# Varying an antibody against a cyanobacterial helix-turn-helix protein

The target is a helix-turn-helix domain protein from Cyanophyceae: MTFGVIFVKDLYKSVVNKYMGLVRLRIREYAKERGWTIKEVSERSGVVYSTLRTYARSPGLATVDVTALQKLARTFDVMMEDLIEVVEE

The starting antibody Fv has a heavy chain (HC) and a light chain (LC), each numbered sequentially: VH: QVQLQESGPGLVKPSQTLSLTCTVSGYSISRVGAWNWIRQHPGKGLEWIGYIYSSGRTNYNPSLKSRVTISRDTSKNQFSLKLSSVTAADTAVYYCARTSLSLAYWGQGTLVTVSS VL: DVVMTQSPLSLPVTLGQPASISCRSSQSLEDDDGFIYLEWFQQRPGQSPRLLIYGADDRASGVPDRFSGSGSGTDFTLKISRVEAEDVGVYYCYQSLHLPYTFGQGTKLEIK

Structure prediction before any mutation:
Amino acid sequence: MTFGVIFVKDLYKSVVNKYMGLVRLRIREYAKERGWTIKEVSERSGVVYSTLRTYARSPGLATVDVTALQKLARTFDVMMEDLIEVVEE
Amino acid sequence: QVQLQESGPGLVKPSQTLSLTCTVSGYSISRVGAWNWIRQHPGKGLEWIGYIYSSGRTNYNPSLKSRVTISRDTSKNQFSLKLSSVTAADTAVYYCARTSLSLAYWGQGTLVTVSS
Amino acid sequence: DVVMTQSPLSLPVTLGQPASISCRSSQSLEDDDGFIYLEWFQQRPGQSPRLLIYGADDRASGVPDRFSGSGSGTDFTLKISRVEAEDVGVYYCYQSLHLPYTFGQGTKLEIK
Repeated sequence: MTFGVIFVKDLYKSVVNKYMGLVRLRIREYAKERGWTIKEVSERSGVVYSTLRTYARSPGLATVDVTALQKLARTFDVMMEDLIEVVEE
Repeated sequence: QVQLQESGPGLVKPSQTLSLTCTVSGYSISRVGAWNWIRQHPGKGLEWIGYIYSSGRTNYNPSLKSRVTISRDTSKNQFSLKLSSVTAADTAVYYCARTSLSLAYWGQGTLVTVSS
Repeated sequence: DVVMTQSPLSLPVTLGQPASISCRSSQSLEDDDGFIYLEWFQQRPGQSPRLLIYGADDRASGVPDRFSGSGSGTDFTLKISRVEAEDVGVYYCYQSLHLPYTFGQGTKLEIK
């Protein structure tokens, strides 16, 4: 058994999986339910459009700005936990 | 695990109202999502009937709009389809489904036959 | 209504070979923010439809990586890199941008 090669490969996969995004934001779902574009959500919430598009497109985020989440939750009139989906690999 | 299961009579007489219920487990129907009814005639394609959002807002296929009502009962975590004035053309497998931008879940389907 | 046209309607494939299914929409499935509302479903014999691809190119959870989607605007493609016996069934494209939401006619995939 080639211990060095297999060990390094397994460690690399473990590290990569640890740093994969674990959070998806339900921004598009709530916008669609209200008949809003993402641009309109940006205007209503005060979250910068480029940030909002990044959040809305991501299948899994490693980090999320809590202030942006609070603004979005207020804009959609939901709890912050309602915006968050924990995603597993 | 979100699971959807259709229930209702498998046989309905012409001119009566077809009534189906979808029971949802593992996810609250009050949370964001579109709760759909979709049907398929045996050996044919799929037809979207309509949906209800968590807000209660509905949209129906115009081909069926005058005959369709979709409603929900949040206390039972259920949503329902009523299709009035049925004919043999309404014979199909009926599916309930949660379709969204990221995930979709389908029930197993239930055959409803419209026959005298 | 947005017409969804699939090609081919019948697709016999040899095990282990690639397969490709085309879907064309009568209107763009891209919204003002650049998101695409095209989904692919698989329906195995005797089963309900299963989501394979959403957003034209994102695989749904649990879908093998031999399935991939591509396309934009009005032209979309589902590819299976190596067909397996379990892939037998009917494949549907579906648009959820323009009401009423509509499906393609289906493509029946069979093993030769």

Every structure and binding outcome here is predicted by computation rather than measured.

## 1. HC p.Tyr53Trp, LC p.Gly34Ile

In the starting design, our first baseline, HC Tyr53 in CDR-H2 rests against target Glu33, and LC Gly34 in CDR-L1 grazes target Arg57. What happens to binding when both grow larger?

Result: Predicted binding deteriorates sharply, and the baseline stands. The tryptophan adds contact with target Lys32, and the isoleucine meets target Ile38, Arg53 and Arg57. However, the pose shifts and LC Asp33 loses target Ile38, suggesting that the bulk displaces existing contacts.

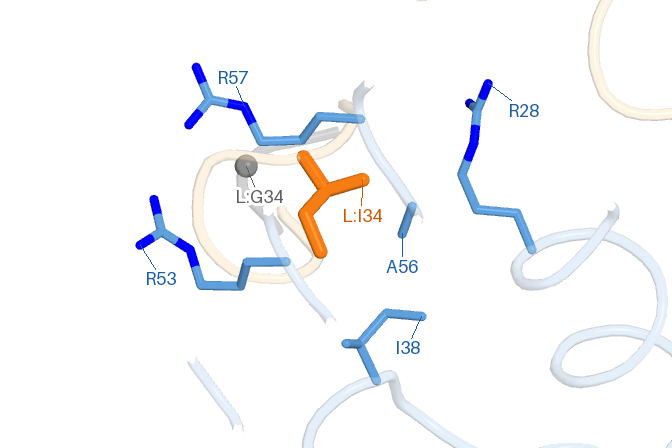
LC p.Gly34Ile near target Ile38, Arg53 and Arg57, with the old binder laid onto the new pose (old side chain gray, new orange, target blue). Here and below, any dashes link polar atoms that lie close in one sampled model; the discussion ignores those that don't recur across predictions.

## 2. HC p.Tyr53Phe, HC p.Leu101Asp

HC Tyr53 touches target Glu33, while HC Leu101 in CDR-H3 lies against target Arg28 and Glu29. Would this variant lose grip?

Result: No, its predicted grip tightens, and it becomes the baseline. The phenylalanine covers target Lys32 and Glu33. The aspartate forms a salt bridge with target Arg24, which may outweigh repulsion from nearby target Glu29, although either substitution could supply the gain.

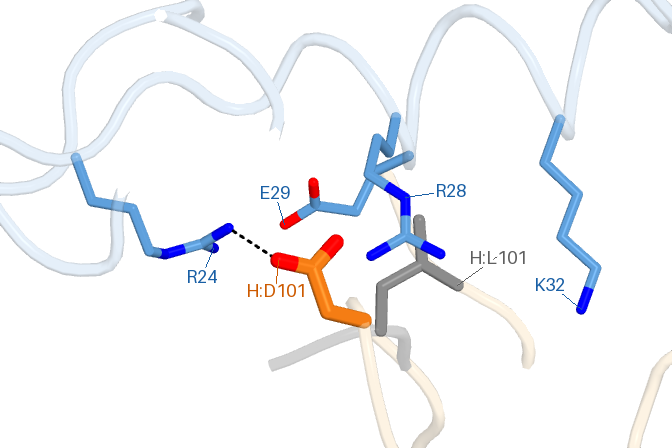
HC p.Leu101Asp among target Arg24, Arg28 and Glu29.

## 3. HC p.Phe53Leu, HC p.Asp101Leu, LC p.Asp33Glu

HC Phe53 contacts target Lys32 and Glu33, and HC Asp101 pairs with target Arg24. LC Asp33 hydrogen-bonds to target Tyr49, Arg53 and the backbone of Ile38 and Lys39. Would replacing all three make a poorer binder?

Result: Yes, a far poorer one is predicted, so the baseline stays. No reliable pose emerges. The longer glutamate may misalign the backbone hydrogen bonds, but the ring and salt bridge disappear too.

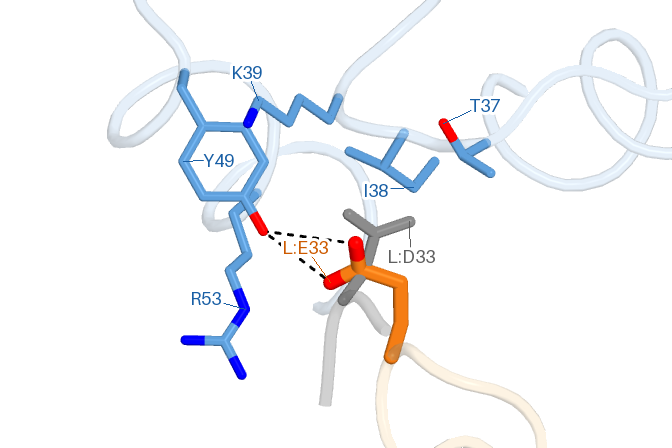
LC p.Asp33Glu beside target Ile38, Lys39 and Tyr49.

## 4. HC p.Phe53Asp, HC p.Arg57Gln

In CDR-H2, HC Phe53 leans on target Lys32 and Glu33, and HC Arg57 hydrogen-bonds to their backbone. If the baseline acquires these substitutions, which way does binding move?

Result: Downward, most likely, and neither is kept. Both positions lose steady contact, and HC Ser55 lets go of target Glu33. An aspartate plausibly makes a poor neighbor for that glutamate, while glutamine lacks arginine's reach.

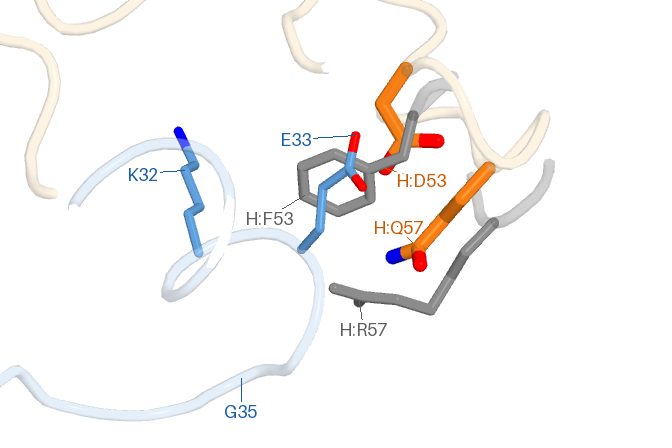
HC p.Phe53Asp and p.Arg57Gln near target Lys32 and Glu33.

## 5. HC p.Arg31Tyr, HC p.Phe53His

HC Arg31 in CDR-H1 sits near the likewise positive target Arg26, and HC Phe53 covers target Lys32 and Glu33. In which direction, if any, does binding change?

Result: Steeply downward in the prediction, leaving the baseline unchanged. Removing a charge repulsion might seem helpful, but the variant has no dependable pose, so contacts cannot reveal which substitution is responsible.

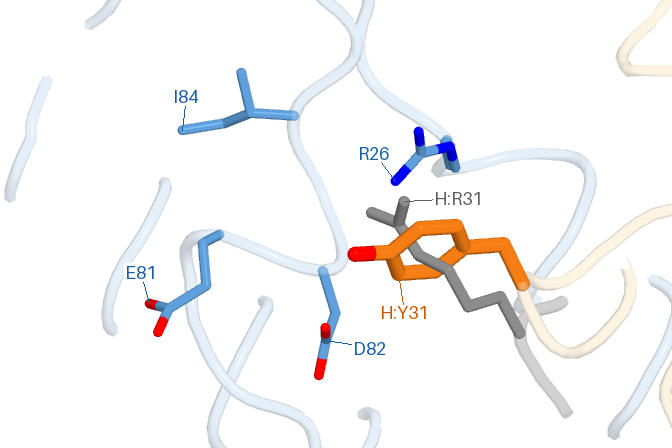
HC p.Arg31Tyr near target Arg26 and Asp82.

## 6. HC p.Val32Tyr, HC p.Ser100His

HC Val32 in CDR-H1 nestles against target Arg26, Glu29, Tyr30 and Glu33, and HC Ser100 in CDR-H3 also touches that Glu29. What happens to binding when both carry rings?

Result: It probably deteriorates greatly, and the variant is dropped. The model finds no convincing complex, perhaps because there is too little room for rings against this target helix.

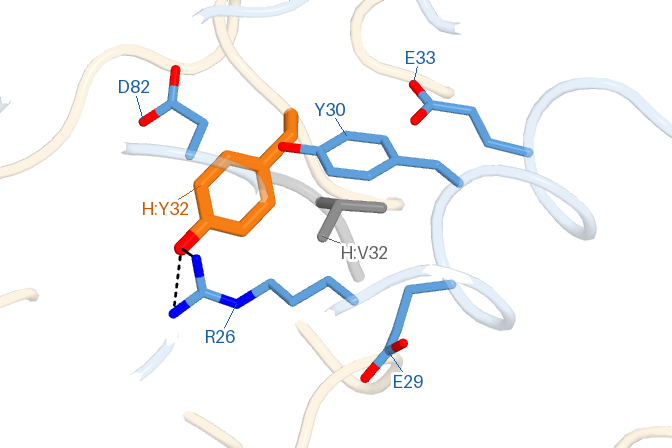
HC p.Val32Tyr against target Arg26, Glu29 and Tyr30.

## 7. LC p.Asp32Ser, LC p.Gly34Arg

In CDR-L1, LC Asp32 has no lasting contact, and LC Gly34 only brushes target Arg53 and Arg57. Would these substitutions loosen the grip?

Result: No, the modelled grip tightens, giving a new baseline. The serine skims target Thr37 and Tyr49, the arginine makes a backbone hydrogen bond with target Arg53, and LC Phe35 now meets that residue too. Charge attraction hardly explains a gain beside target arginines, so the loop may simply sit better.

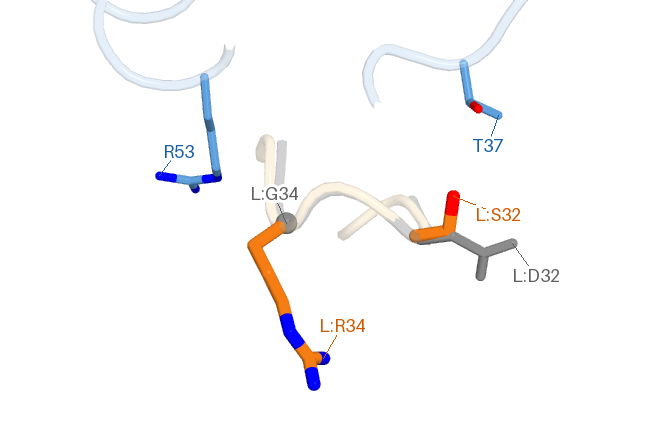
LC p.Gly34Arg and p.Asp32Ser with target Thr37 and Arg53.

## 8. HC p.Val32Phe, LC p.Phe35Gly

HC Val32 touches target Arg26, Glu29 and Tyr30. LC Phe35 in CDR-L1 lies among target Arg28, Ile38, Arg53, Ala56 and Arg57. Suppose one gains a ring and the other loses it: is the binder poorer?

Result: Yes, it is expected to be much poorer, and the baseline holds. No pose is trustworthy. Crowding at HC position 32, lost packing at LC position 35, or both could be responsible.

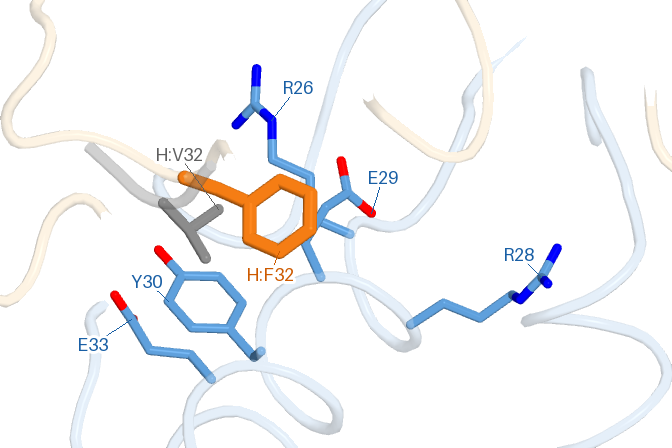
HC p.Val32Phe, laid onto the earlier design's pose, near target Arg26, Glu29 and Tyr30.

## 9. HC p.Phe53Leu, HC p.Asp101Gly, LC p.Asp57Ser

HC Phe53 rests on target Lys32 and Glu33. HC Asp101 forms a salt bridge with target Arg24, as LC Asp57 in CDR-L2 does with target Arg57. Where would these substitutions move binding?

Result: Downward, by prediction, so none carries forward. The leucine retains only target Glu33, the glycine makes a backbone hydrogen bond with target Glu29, and the serine has no steady partner. The new bonding apparently cannot repay the lost salt bridges and packing.

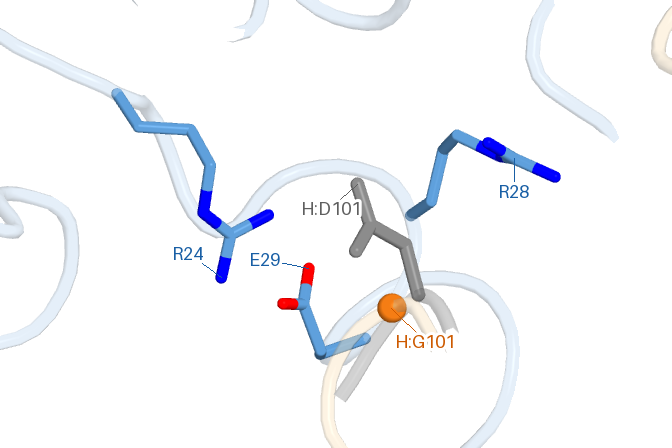
HC p.Asp101Gly with target Arg24, Arg28 and Glu29.

## 10. HC p.Ala34Asp, HC p.Ser54Ala, LC p.Glu30Val, LC p.Ala56Gly

HC Ser54 in CDR-H2 makes a backbone hydrogen bond with target Glu33. HC Ala34 (CDR-H1), LC Glu30 (CDR-L1) and LC Ala56 (CDR-L2) lack stable contacts. What direction does binding take?

Result: Upward: predicted binding improves, and all four substitutions join the baseline. HC Asp34 forms a salt bridge with target Lys32, HC Ala54 keeps the backbone bond, and the LC pair stays out of contact. Further bridges link HC Arg31, Arg98 and Asp101 to target Asp82, Glu29 and Arg28, respectively. Charge pairing probably helps, though no substitution is tested alone.

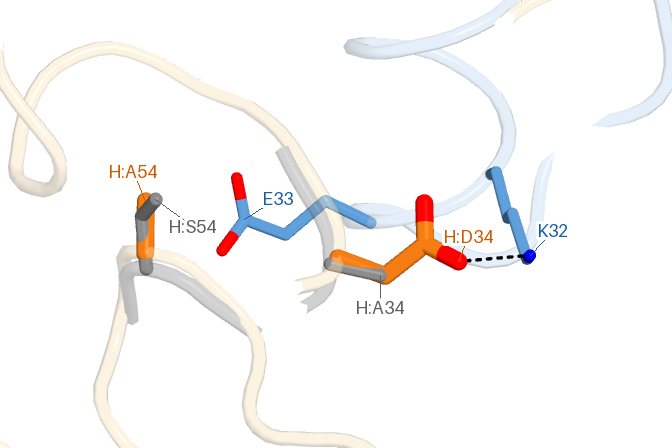
HC p.Ser54Ala and p.Ala34Asp beside target Lys32 and Glu33.

## 11. HC p.Ala54Ile, LC p.Asp33Asn, LC p.Tyr37His

HC Ala54 has its backbone bond with target Glu33. In CDR-L1, LC Asp33 hydrogen-bonds to target Ile38, Lys39, Tyr49 and Arg53, and LC Tyr37 to target Arg28. What happens to binding in this variant?

Result: Computed binding deteriorates severely, and the baseline remains. No clear pose forms. Neutral asparagine may accept backbone hydrogen bonds less well than aspartate, though the bulkier isoleucine and shorter histidine are also suspects.

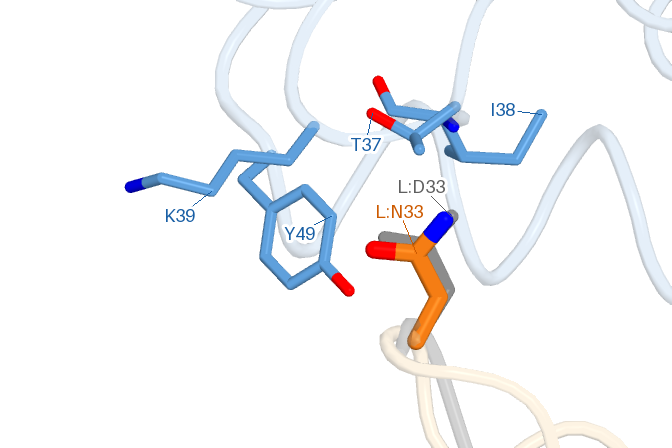
LC p.Asp33Asn, laid onto the earlier design's pose, beside target Ile38, Lys39 and Tyr49.

## 12. HC p.Tyr27Met, HC p.Thr99Ser, LC p.Asp57Ser

HC Tyr27 in CDR-H1 lies against target Arg26. Neither HC Thr99 in CDR-H3 nor LC Asp57 holds a steady contact in this baseline. Would the variant lose grip?

Result: No, its grip is predicted to tighten, and it becomes the baseline. None of the new residues steadily touches the target. LC Phe35 regains target Ala56, while HC Arg31 and Arg98 lose their salt bridges. The contacts do not explain this gain.

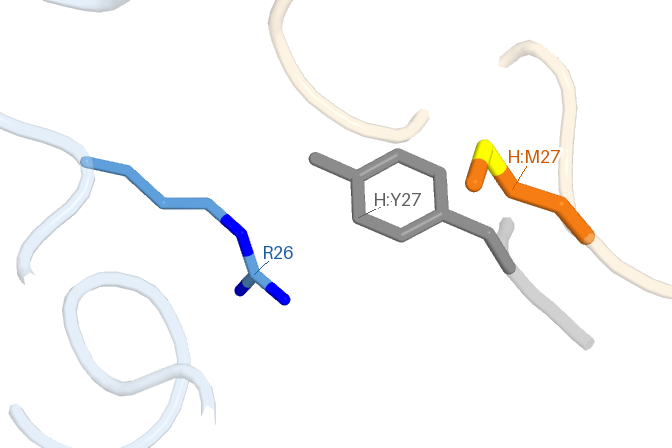
HC p.Tyr27Met near target Arg26.

## 13. HC p.Phe53Val, HC p.Arg57Trp, LC p.Arg34Lys

HC Phe53 covers target Lys32 and Glu33, HC Arg57 bonds to the latter's backbone, and LC Arg34 has a backbone bond with target Arg53. With all three replaced, is the binder poorer?

Result: Yes, it is modelled as poorer and set aside. The lysine preserves the backbone bond, but the valine reaches only target Glu33, the tryptophan makes glancing contact, and HC Ser55 disengages. This points toward a loosened CDR-H2.

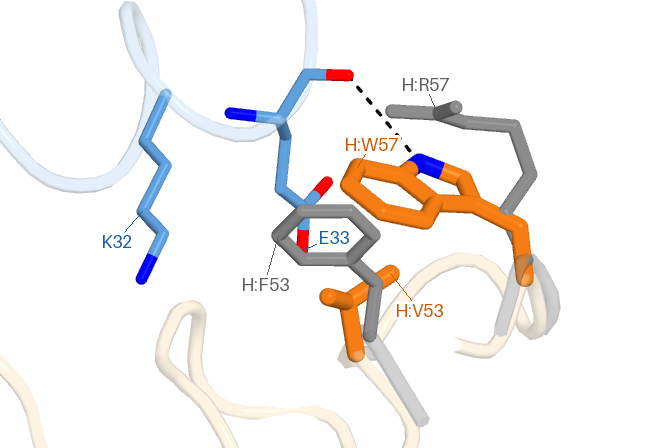
HC p.Phe53Val and p.Arg57Trp by target Lys32 and Glu33.

## 14. HC p.Val32Ala, LC p.Phe35Gly

HC Val32 still meets target Arg26, Glu29 and Tyr30, and LC Phe35 spans target Arg28, Ile38, Arg53, Ala56 and Arg57. If both shrink, which way does binding move?

Result: Far downward, most likely, so the baseline is retained. The alanine loses target Arg26, the glycine scarcely reaches target Arg28, and LC Asp33 loses its bonds to the backbone of target Ile38 and Lys39. As variant 8 also suggests, the ring may anchor CDR-L1, although HC Val32 changes both times.

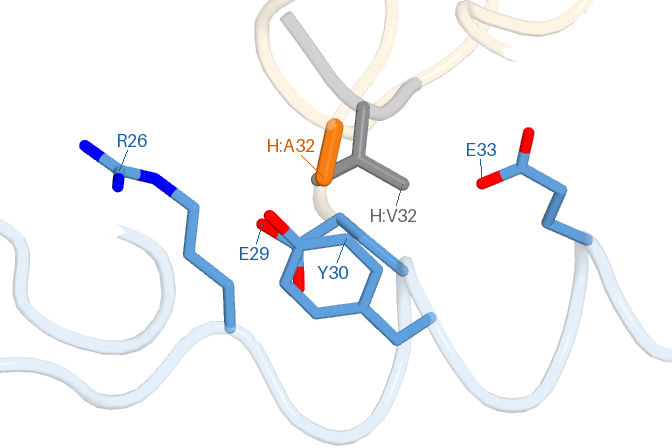
HC p.Val32Ala near target Arg26, Glu29 and Tyr30.

## 15. HC p.Asp34Tyr, HC p.Phe53Tyr

HC Asp34 pairs with target Lys32, and HC Phe53 lies against that lysine and target Glu33. In which direction do two tyrosines take binding?

Result: Predicted binding falls a long way, and neither is adopted. No credible pose appears. Since the starting design docks with HC Tyr53, the likelier cause is trading the aspartate's salt bridge for a bulky ring.

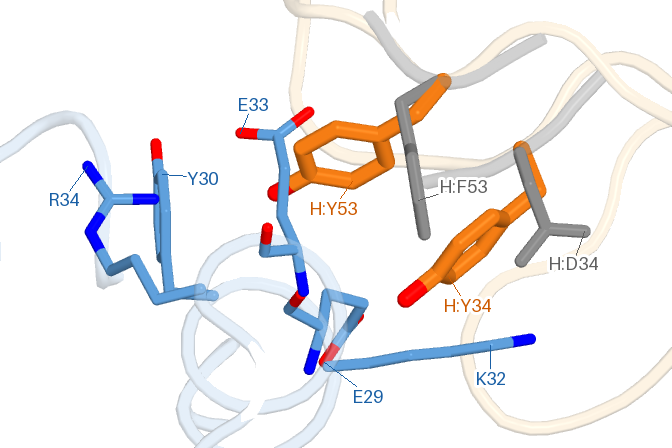
HC p.Phe53Tyr and p.Asp34Tyr, laid onto the earlier design's pose, near target Lys32 and Glu33.

## 16. HC p.Asp34Phe, LC p.Ser32Gly, LC p.Tyr101Phe

Target Lys32 has a salt bridge with HC Asp34 and a hydrogen bond with LC Tyr101 in CDR-L3. LC Ser32 lightly touches target Thr37 and Tyr49. What happens to binding with these substitutions?

Result: It probably deteriorates drastically, and the baseline is unchanged. The prediction settles on no firm pose. Phenylalanine can supply neither polar bond, so the target lysine may face burial without a partner.

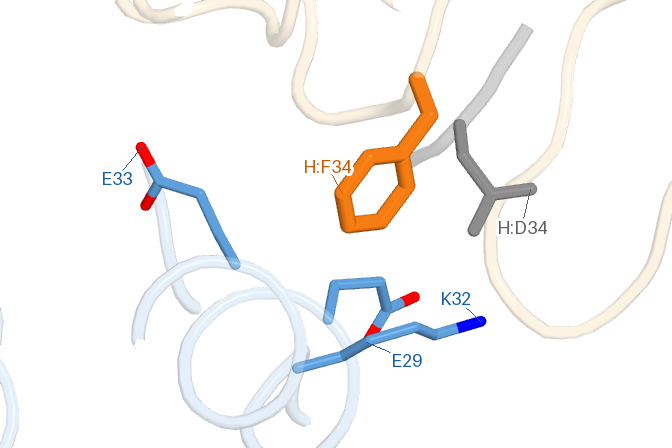
HC p.Asp34Phe near target Glu29, Lys32 and Glu33.

## What the target wants from a binder

Variant 12 is the best design, with a confidently modelled interface and far better predicted binding than the start: VH: QVQLQESGPGLVKPSQTLSLTCTVSGMSISRVGDWNWIRQHPGKGLEWIGYIFASGRTNYNPSLKSRVTISRDTSKNQFSLKLSSVTAADTAVYYCARSSDSLAYWGQGTLVTVSS VL: DVVMTQSPLSLPVTLGQPASISCRSSQSLVDSDRFIYLEWFQQRPGQSPRLLIYGGSDRASGVPDRFSGSGSGTDFTLKISRVEAEDVGVYYCYQSLHLPYTFGQGTKLEIK

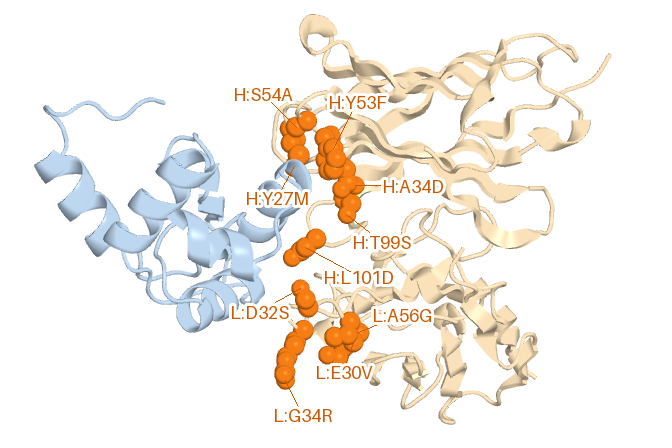
The final complex, with the target pale blue, the binder pale orange and side chains that differ from the start as orange spheres.

The predictions favor acidic and polar partners for the target's basic residues: HC Asp34 and LC Tyr101 for Lys32, HC Asp101 for Arg24, and LC Tyr37 for Arg28. Along the target helix bearing Glu29 and Glu33, they favor compact HC Val32, aromatic HC Phe53 and long, hydrogen-bonding HC Arg57. In CDR-L1, they favor the short carboxylate of LC Asp33 against the target backbone, a backbone bond from LC position 34, and the broad ring of LC Phe35.

Variants fare worse in prediction when they put rings at HC positions 32 or 34, replace HC Phe53 or Asp101, alter LC Asp33 even conservatively, or strip away LC Phe35. Because the substitutions always come in groups, each of these preferences remains an inference.